An arginine that can pair with an acidic side chain stands among the largely hydrophobic residues of one site on a BPTI/Kunitz inhibitor domain-containing protein from Lucilia cuprina. This protein, of which the sequence below may be a single domain, was the target for a nanobody design.

Target sequence: MKVIHIISLIVVLFATYSSGQRCLGGPVTSVCAGDPNIGQTGANCVARILWFYNTAIRQCRRMLYLGCGGNDNRWCSYIDCKLGCRRGRL

Starting nanobody: QVKLEESGGGLVQAGRSLRLSCAASEHFSSYNLNGWFRQAPGKERESVAVIDHKGKILSYADSVKGRFTISRDNAKKTLYLQMNSLKPEDTAVYYCAAFDYKFVDIISWGQGTQVTVSS

Computed backbone of the complex, before any changes:
Amino acid sequence: MKVIHIISLIVVLFATYSSGQRCLGGPVTSVCAGDPNIGQTGANCVARILWFYNTAIRQCRRMLYLGCGGNDNRWCSYIDCKLGCRRGRL
Amino acid sequence: QVKLEESGGGLVQAGRSLRLSCAASEHFSSYNLNGWFRQAPGKERESVAVIDHKGKILSYADSVKGRFTISRDNAKKTLYLQMNSLKPEDTAVYYCAAFDYKFVDIISWGQGTQVTVSS
């Protein structure tokens, strides 16, 4: 009984840890450079609105992301993009 | 910039169907991607379906697969969403969107149409 409860708790913790990812479709590390890329479709590729840093106007803008592929100029929120790309405003 | 106007929303009972339409202004053919999105109270706007300018369906949300169908009619400059087997969880404001492939950061939204599904 106690061993089974401990194993179940460990499984729940792993599931919670996995679901704690920053956002669906976000890259491991976002960058403030490069042309935006909407990515590709595919199995388990869920389309959503993300953000990118537009270097020409030095602003964070929305983009469609198809759920897979693309490049690292992708940000989960406006706030993340603005804070992460503050230096590019120079 | 394209102007978009959604219609066809309303109050329906669970299990019933609705068809949403999105009329676009001139320049509809210059956009290569269109989509339906929805936003329930207190939630972020989520993607429902995305289609390209050739009519290829690119995406459905998992929660609507098998029940909703996106389509477009380029001659009529209209985007459609057929919603079958509606559930209370589908209650939201539905927005159509147009994406300009030349300026990928330009997203035009309609004003939205309310869909309410009662149990």

All structures and binding outcomes here came from computation, not from experiment. Residues were numbered sequentially along each chain, with no antibody numbering scheme.

In the starting model, the arginine, target R61, formed a salt bridge with D105 in the nanobody's CDR3, which also lay against target F52. Binder F37, F99 and W109 gathered around target I49, while binder V50 and F99 covered target L64. These target residues lay in strands. In the target's loops, A47 met binder S47, L66 met binder L58, and P36 met binder V104. Each trial made one mutation in the running best, which was replaced only when a variant scored above it.

The first trial was V104G, in CDR3, where the valine had rested on target P36. The variant scored above the starting design and became the running best. G104 formed a backbone-to-backbone hydrogen bond with target L64, and binder F103 gained contact with target D35. Removing the branched valine may have let the loop settle differently against the strand.

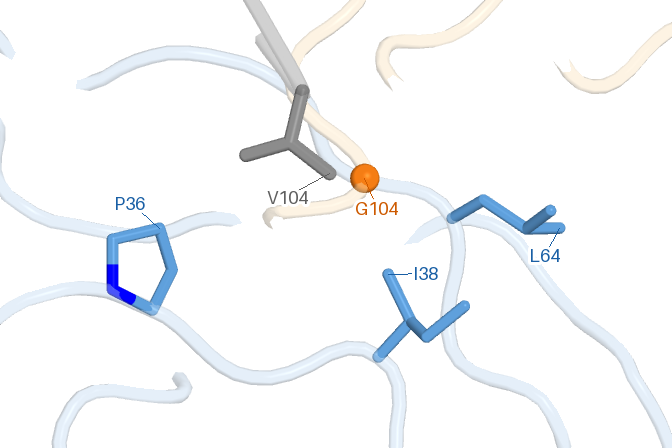
V104G with target P36, I38 and L64; in the close-ups the old side chain is gray, the new one orange and the target's residues blue. Each close-up shows one of several predicted models, with close polar atoms joined by dashes; some don't hold up in repeat predictions, and the text doesn't count them.

G104E put an acidic side chain on the residue whose backbone bonded to target L64. It scored below the running best, and no reliable bound arrangement emerged. A charge may have been poorly suited to the neighborhood of target I38 and L64.

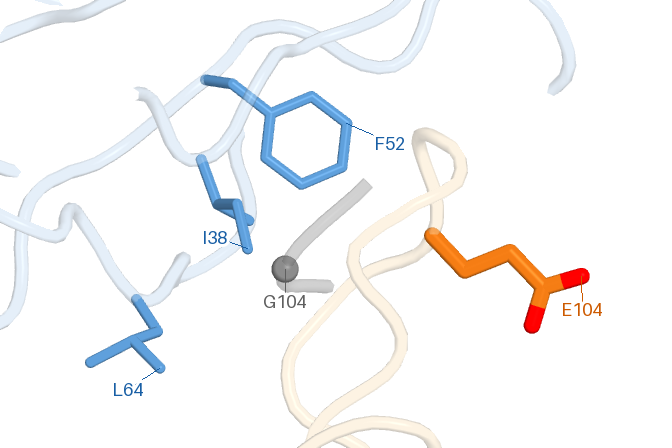
G104E laid onto the earlier design's pose, with target I38, F52 and L64.

Farther along CDR3, I106 lay against target R62. The mutation I106W scored far below the running best and left the model unsure of the nanobody's placement. The large, rigid indole was possibly too much to accommodate beside the strand.

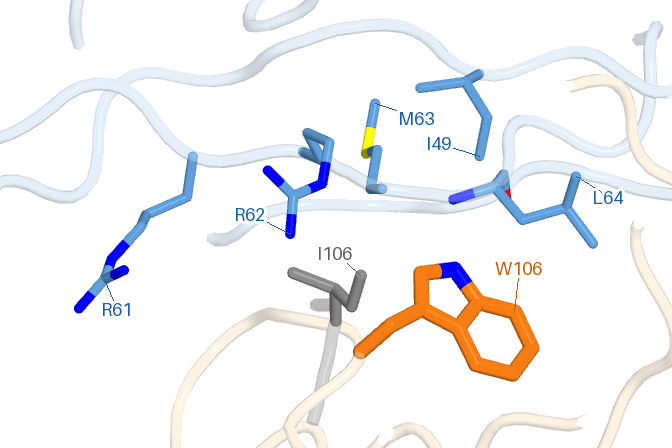
I106W with target I49, R61, R62, M63 and L64.

With G104F, an aromatic ring replaced the glycine that paired with target L64. This variant scored below the running best. It yielded no dependable complex, so there were no contacts to explain why a nonpolar ring fared poorly near nonpolar target residues.

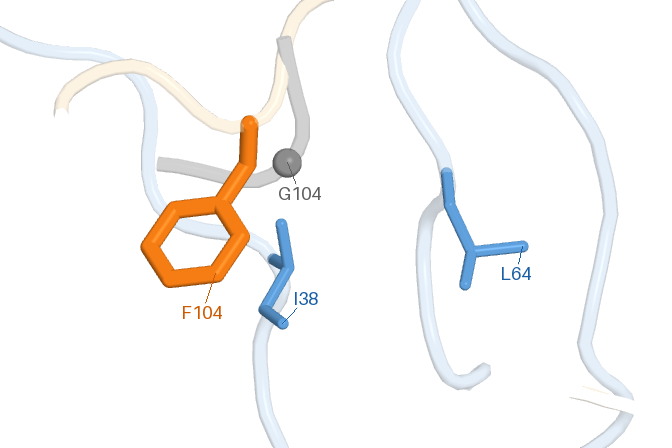
G104F with target I38 and L64.

G104M offered a flexible, nonpolar chain at the same backbone contact. The score fell below that of the glycine design, and the binding mode was uncertain. Flexibility and hydrophobicity were evidently not enough here.

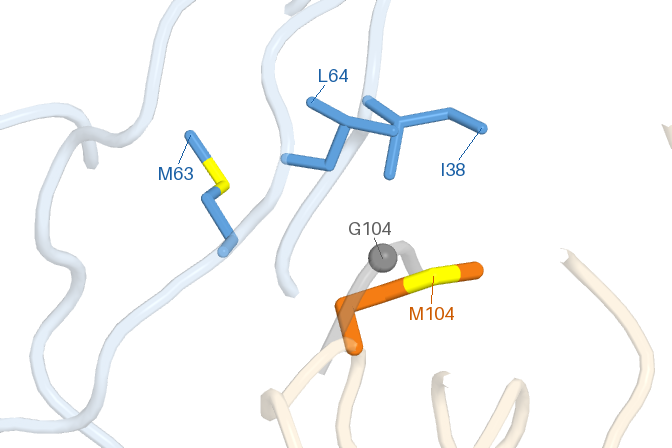
G104M with target I38, M63 and L64.

Next, G104D placed a short acidic group beside the hydrogen bond to target L64. It scored below the running best, with no settled position on the target. As with glutamate, the cost of shielding a carboxylate from water may have contributed.

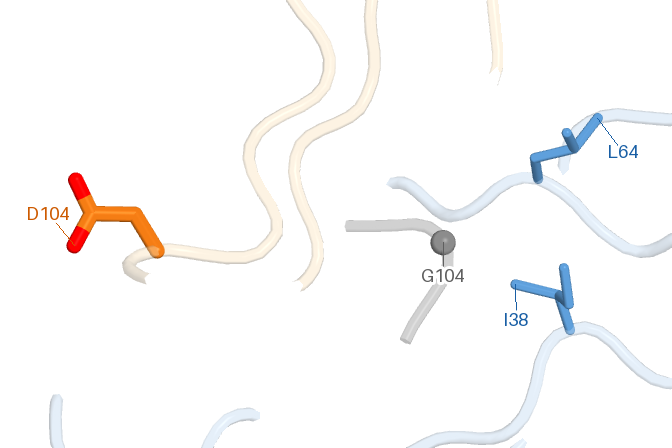
G104D laid onto the earlier design's pose, with target I38 and L64.

The neighboring CDR3 residue, F103, lay against target D35 and P36. F103Y scored about level with the running best and was not kept. Tyrosine touched the same residues, suggesting that the ring made the contact and the added hydroxyl mattered little.

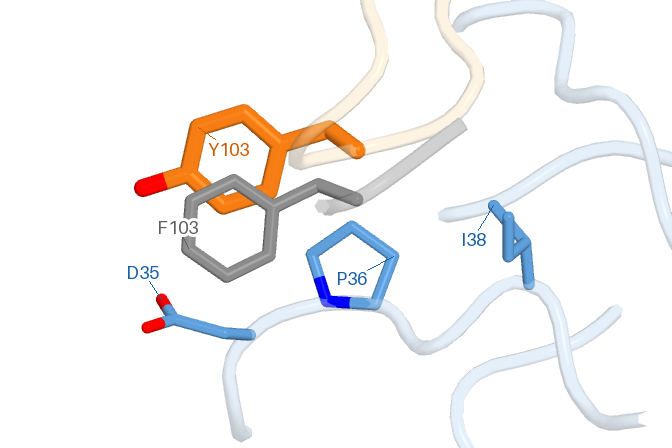
F103Y with target D35, P36 and I38.

K102V shortened and neutralized a CDR3 lysine that only grazed target P36 and I38. The result scored below the running best, and the complex could not be modelled with confidence. Such light contacts did not explain the loss, although a β-branched residue might have altered the loop's shape.

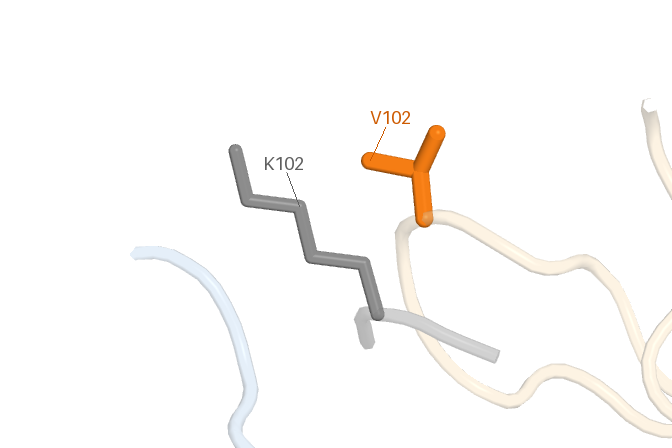
K102V, with no target residue close enough to be drawn.

In CDR2, L58 rested against target L66. Replacing it through L58N gave a variant that scored below the running best. No trustworthy arrangement was found, and the polar amide was probably a poorer partner for the target's leucine.

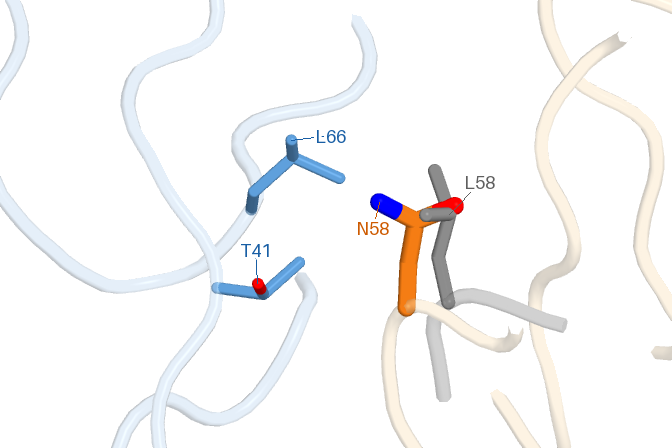
L58N with target T41 and L66.

S59K introduced a long, positively charged chain where a CDR2 serine had just brushed target A47. It scored far below the running best, leaving the nanobody's position unresolved. The serine may have occupied a spot that could not take the extra bulk or charge.

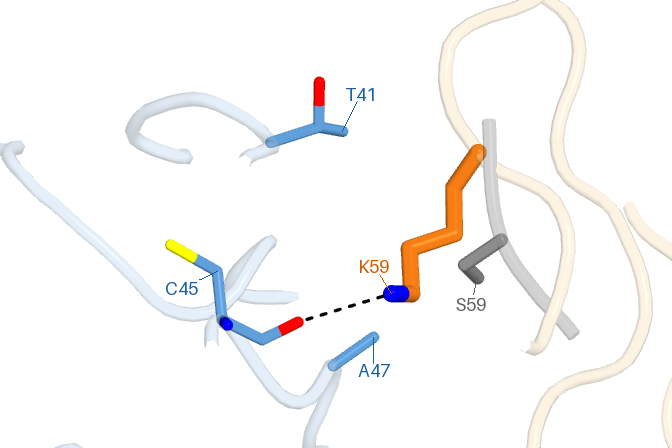
S59K with target T41, C45 and A47.

F99Y added a hydroxyl to the CDR3 ring that spanned target I49 and L64. The tyrosine variant scored below the running best and produced no convincing complex. Unlike the ring at binder position 103, this one sat between aliphatic side chains, where a hydroxyl might have lacked a hydrogen-bonding partner.

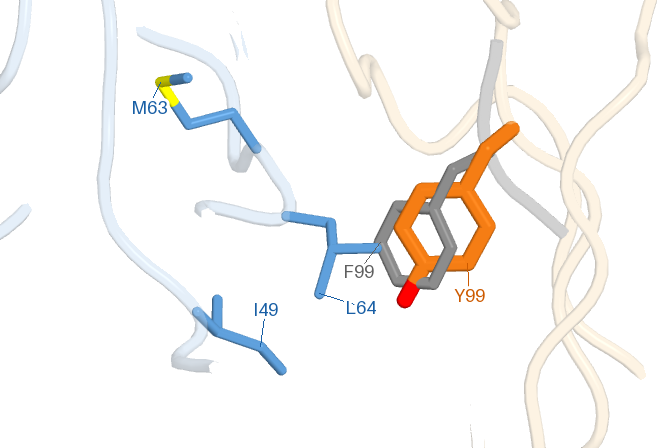
F99Y with target I49, M63 and L64.

D100, also in CDR3, had no consistent contact with the target. D100I left the score essentially unchanged and was not carried forward. The isoleucine made no lasting contact either, but the interface shifted. Binder F37 reached target L64, binder R45 reached target I49, and binder K102 formed a backbone hydrogen bond with target I38. Meanwhile binder L58 lost target L66, and binder F99 lost target I49. These gains and losses apparently offset one another.

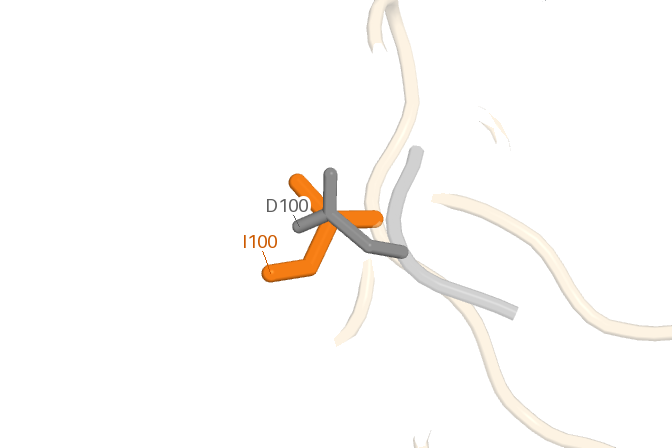
D100I, with no target residue close enough to be drawn.

L58F exchanged the CDR2 leucine facing target L66 for an aromatic residue. This scored below the running best, without a well-defined binding mode. Together with the asparagine result, it suggested that both the shape and the nonpolar character of leucine suited this spot.

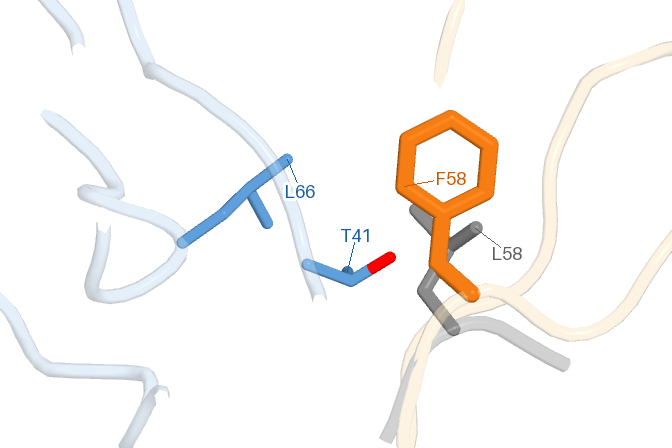
L58F with target T41 and L66.

D105E lengthened by one methylene the CDR3 acid that touched target F52 and formed the salt bridge with target R61. The variant scored far above the running best and took its place. E105 preserved both interactions and also lay against R61. Its extra reach probably allowed a more comfortable ion pair while supplying more surface for packing.

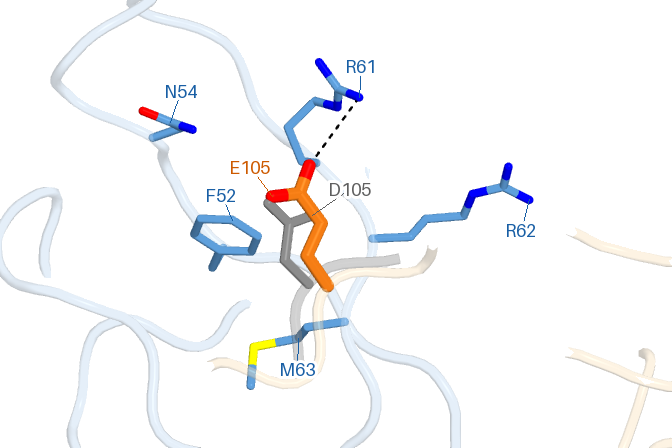
D105E with target F52, N54, R61, R62 and M63.

In the design now carrying G104 and E105, G104S added a small polar side chain at the backbone contact with target L64. Its score was far below that of the running best. S104 kept the hydrogen bond and touched target I38, but framework residue W109 lost contact with target I49. That loss, or a hydroxyl in nonpolar surroundings, may have been responsible. The backbone bond alone plainly did not secure a good score.

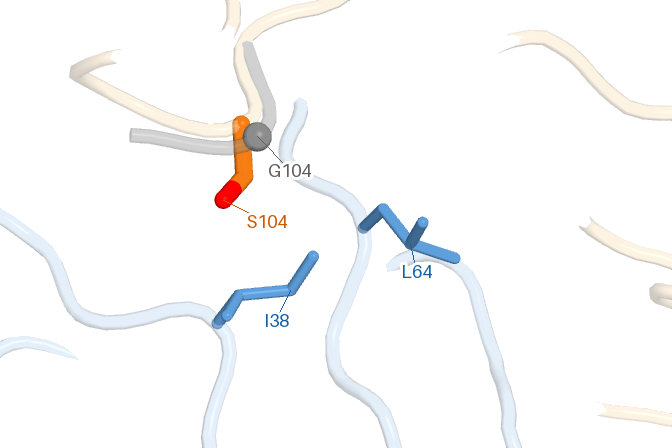
G104S with target I38 and L64.

G104W placed the largest side chain on that same glycine, again at the bond to target L64. It scored above the running best and was carried forward. W104 retained the hydrogen bond and lay across target I38 and L64, while binder F103 gained contact with target F52. The broad indole probably covered this hydrophobic patch well. Phenylalanine and methionine had been tested only alongside D105, however, so their different outcomes could have reflected either the side chain or its neighbor.

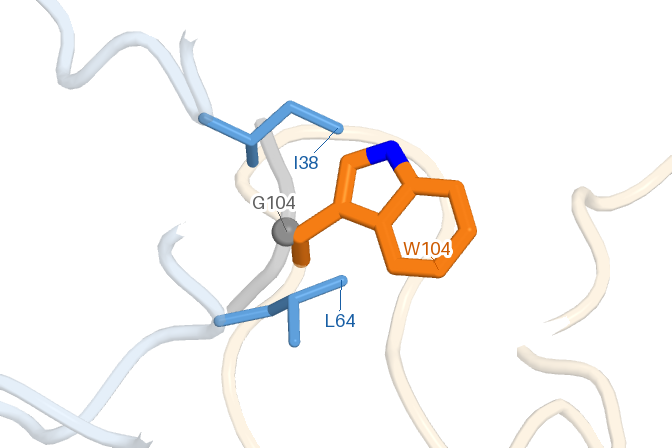
G104W with target I38 and L64.

V50E put a carboxylate in place of the CDR2 valine that pressed against target L64. The mutant scored far below the running best, and its placement on the target became unreliable. It probably traded a hydrophobic contact for a charge that was costly to bury.

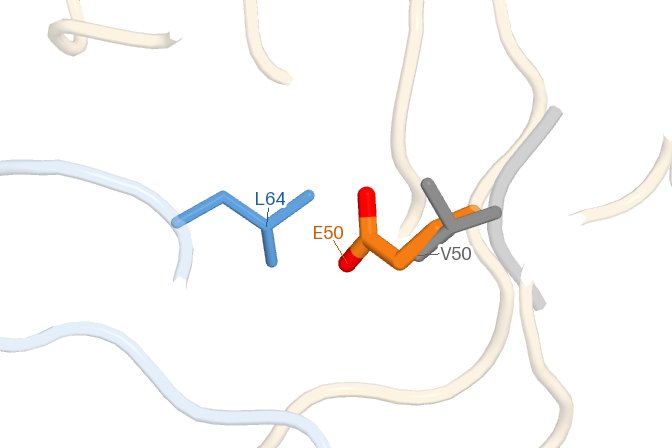
V50E with target L64.

I106L moved the branch point of a CDR3 side chain whose backbone, in the running best, was hydrogen-bonded to that of target R62. The leucine variant scored above the running best and replaced it. L106 kept the bond and added packing against R62. Given the earlier tryptophan result, the position seemed to prefer a medium-sized aliphatic chain, with leucine's shape fitting best among those tried.

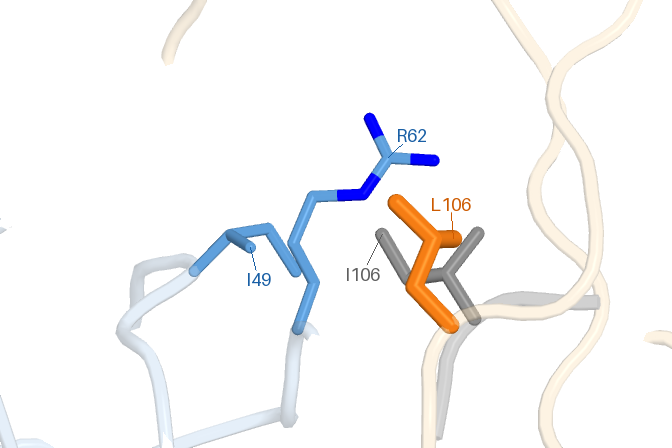
I106L with target I49 and R62.

The best design overall thus differed from the start by V104W, reached by way of glycine, together with D105E and I106L. It scored far above the starting nanobody, and its interface was predicted with confidence.

Final nanobody: QVKLEESGGGLVQAGRSLRLSCAASEHFSSYNLNGWFRQAPGKERESVAVIDHKGKILSYADSVKGRFTISRDNAKKTLYLQMNSLKPEDTAVYYCAAFDYKFWELISWGQGTQVTVSS

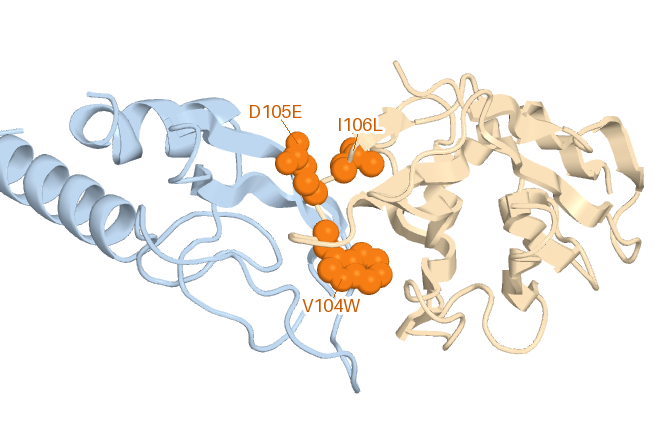
The final complex, with the target pale blue, the binder pale orange and the side chains that differ from the start as orange spheres.

For this target, the predictions favored a CDR3 that lay along the strand from R61 to L64, with backbone hydrogen bonds from binder positions 104 and 106 to target L64 and R62. Glutamate was preferred to aspartate at binder position 105, against target R61 and F52. With that glutamate present, tryptophan at 104 covered target I38 and L64, and leucine at 106 fitted against target R62. An aromatic ring at binder position 103 met target D35 and P36. Around target I49, L64 and L66, the models retained the nonpolar binder residues F37, V50, L58, F99 and W109.

The predictions disfavored acidic residues near target L64, at binder positions 50 and 104, as well as serine at 104 and a hydroxyl on F99. They also went against tryptophan at 106, lysine at 59, valine at 102, and asparagine or phenylalanine at 58. Hydrophobicity alone was a poor guide, as phenylalanine and methionine at 104 showed in the D105 design. The best predicted binding came from matching nonpolar shapes to the surface and placing an acid with enough reach beside the target's R61.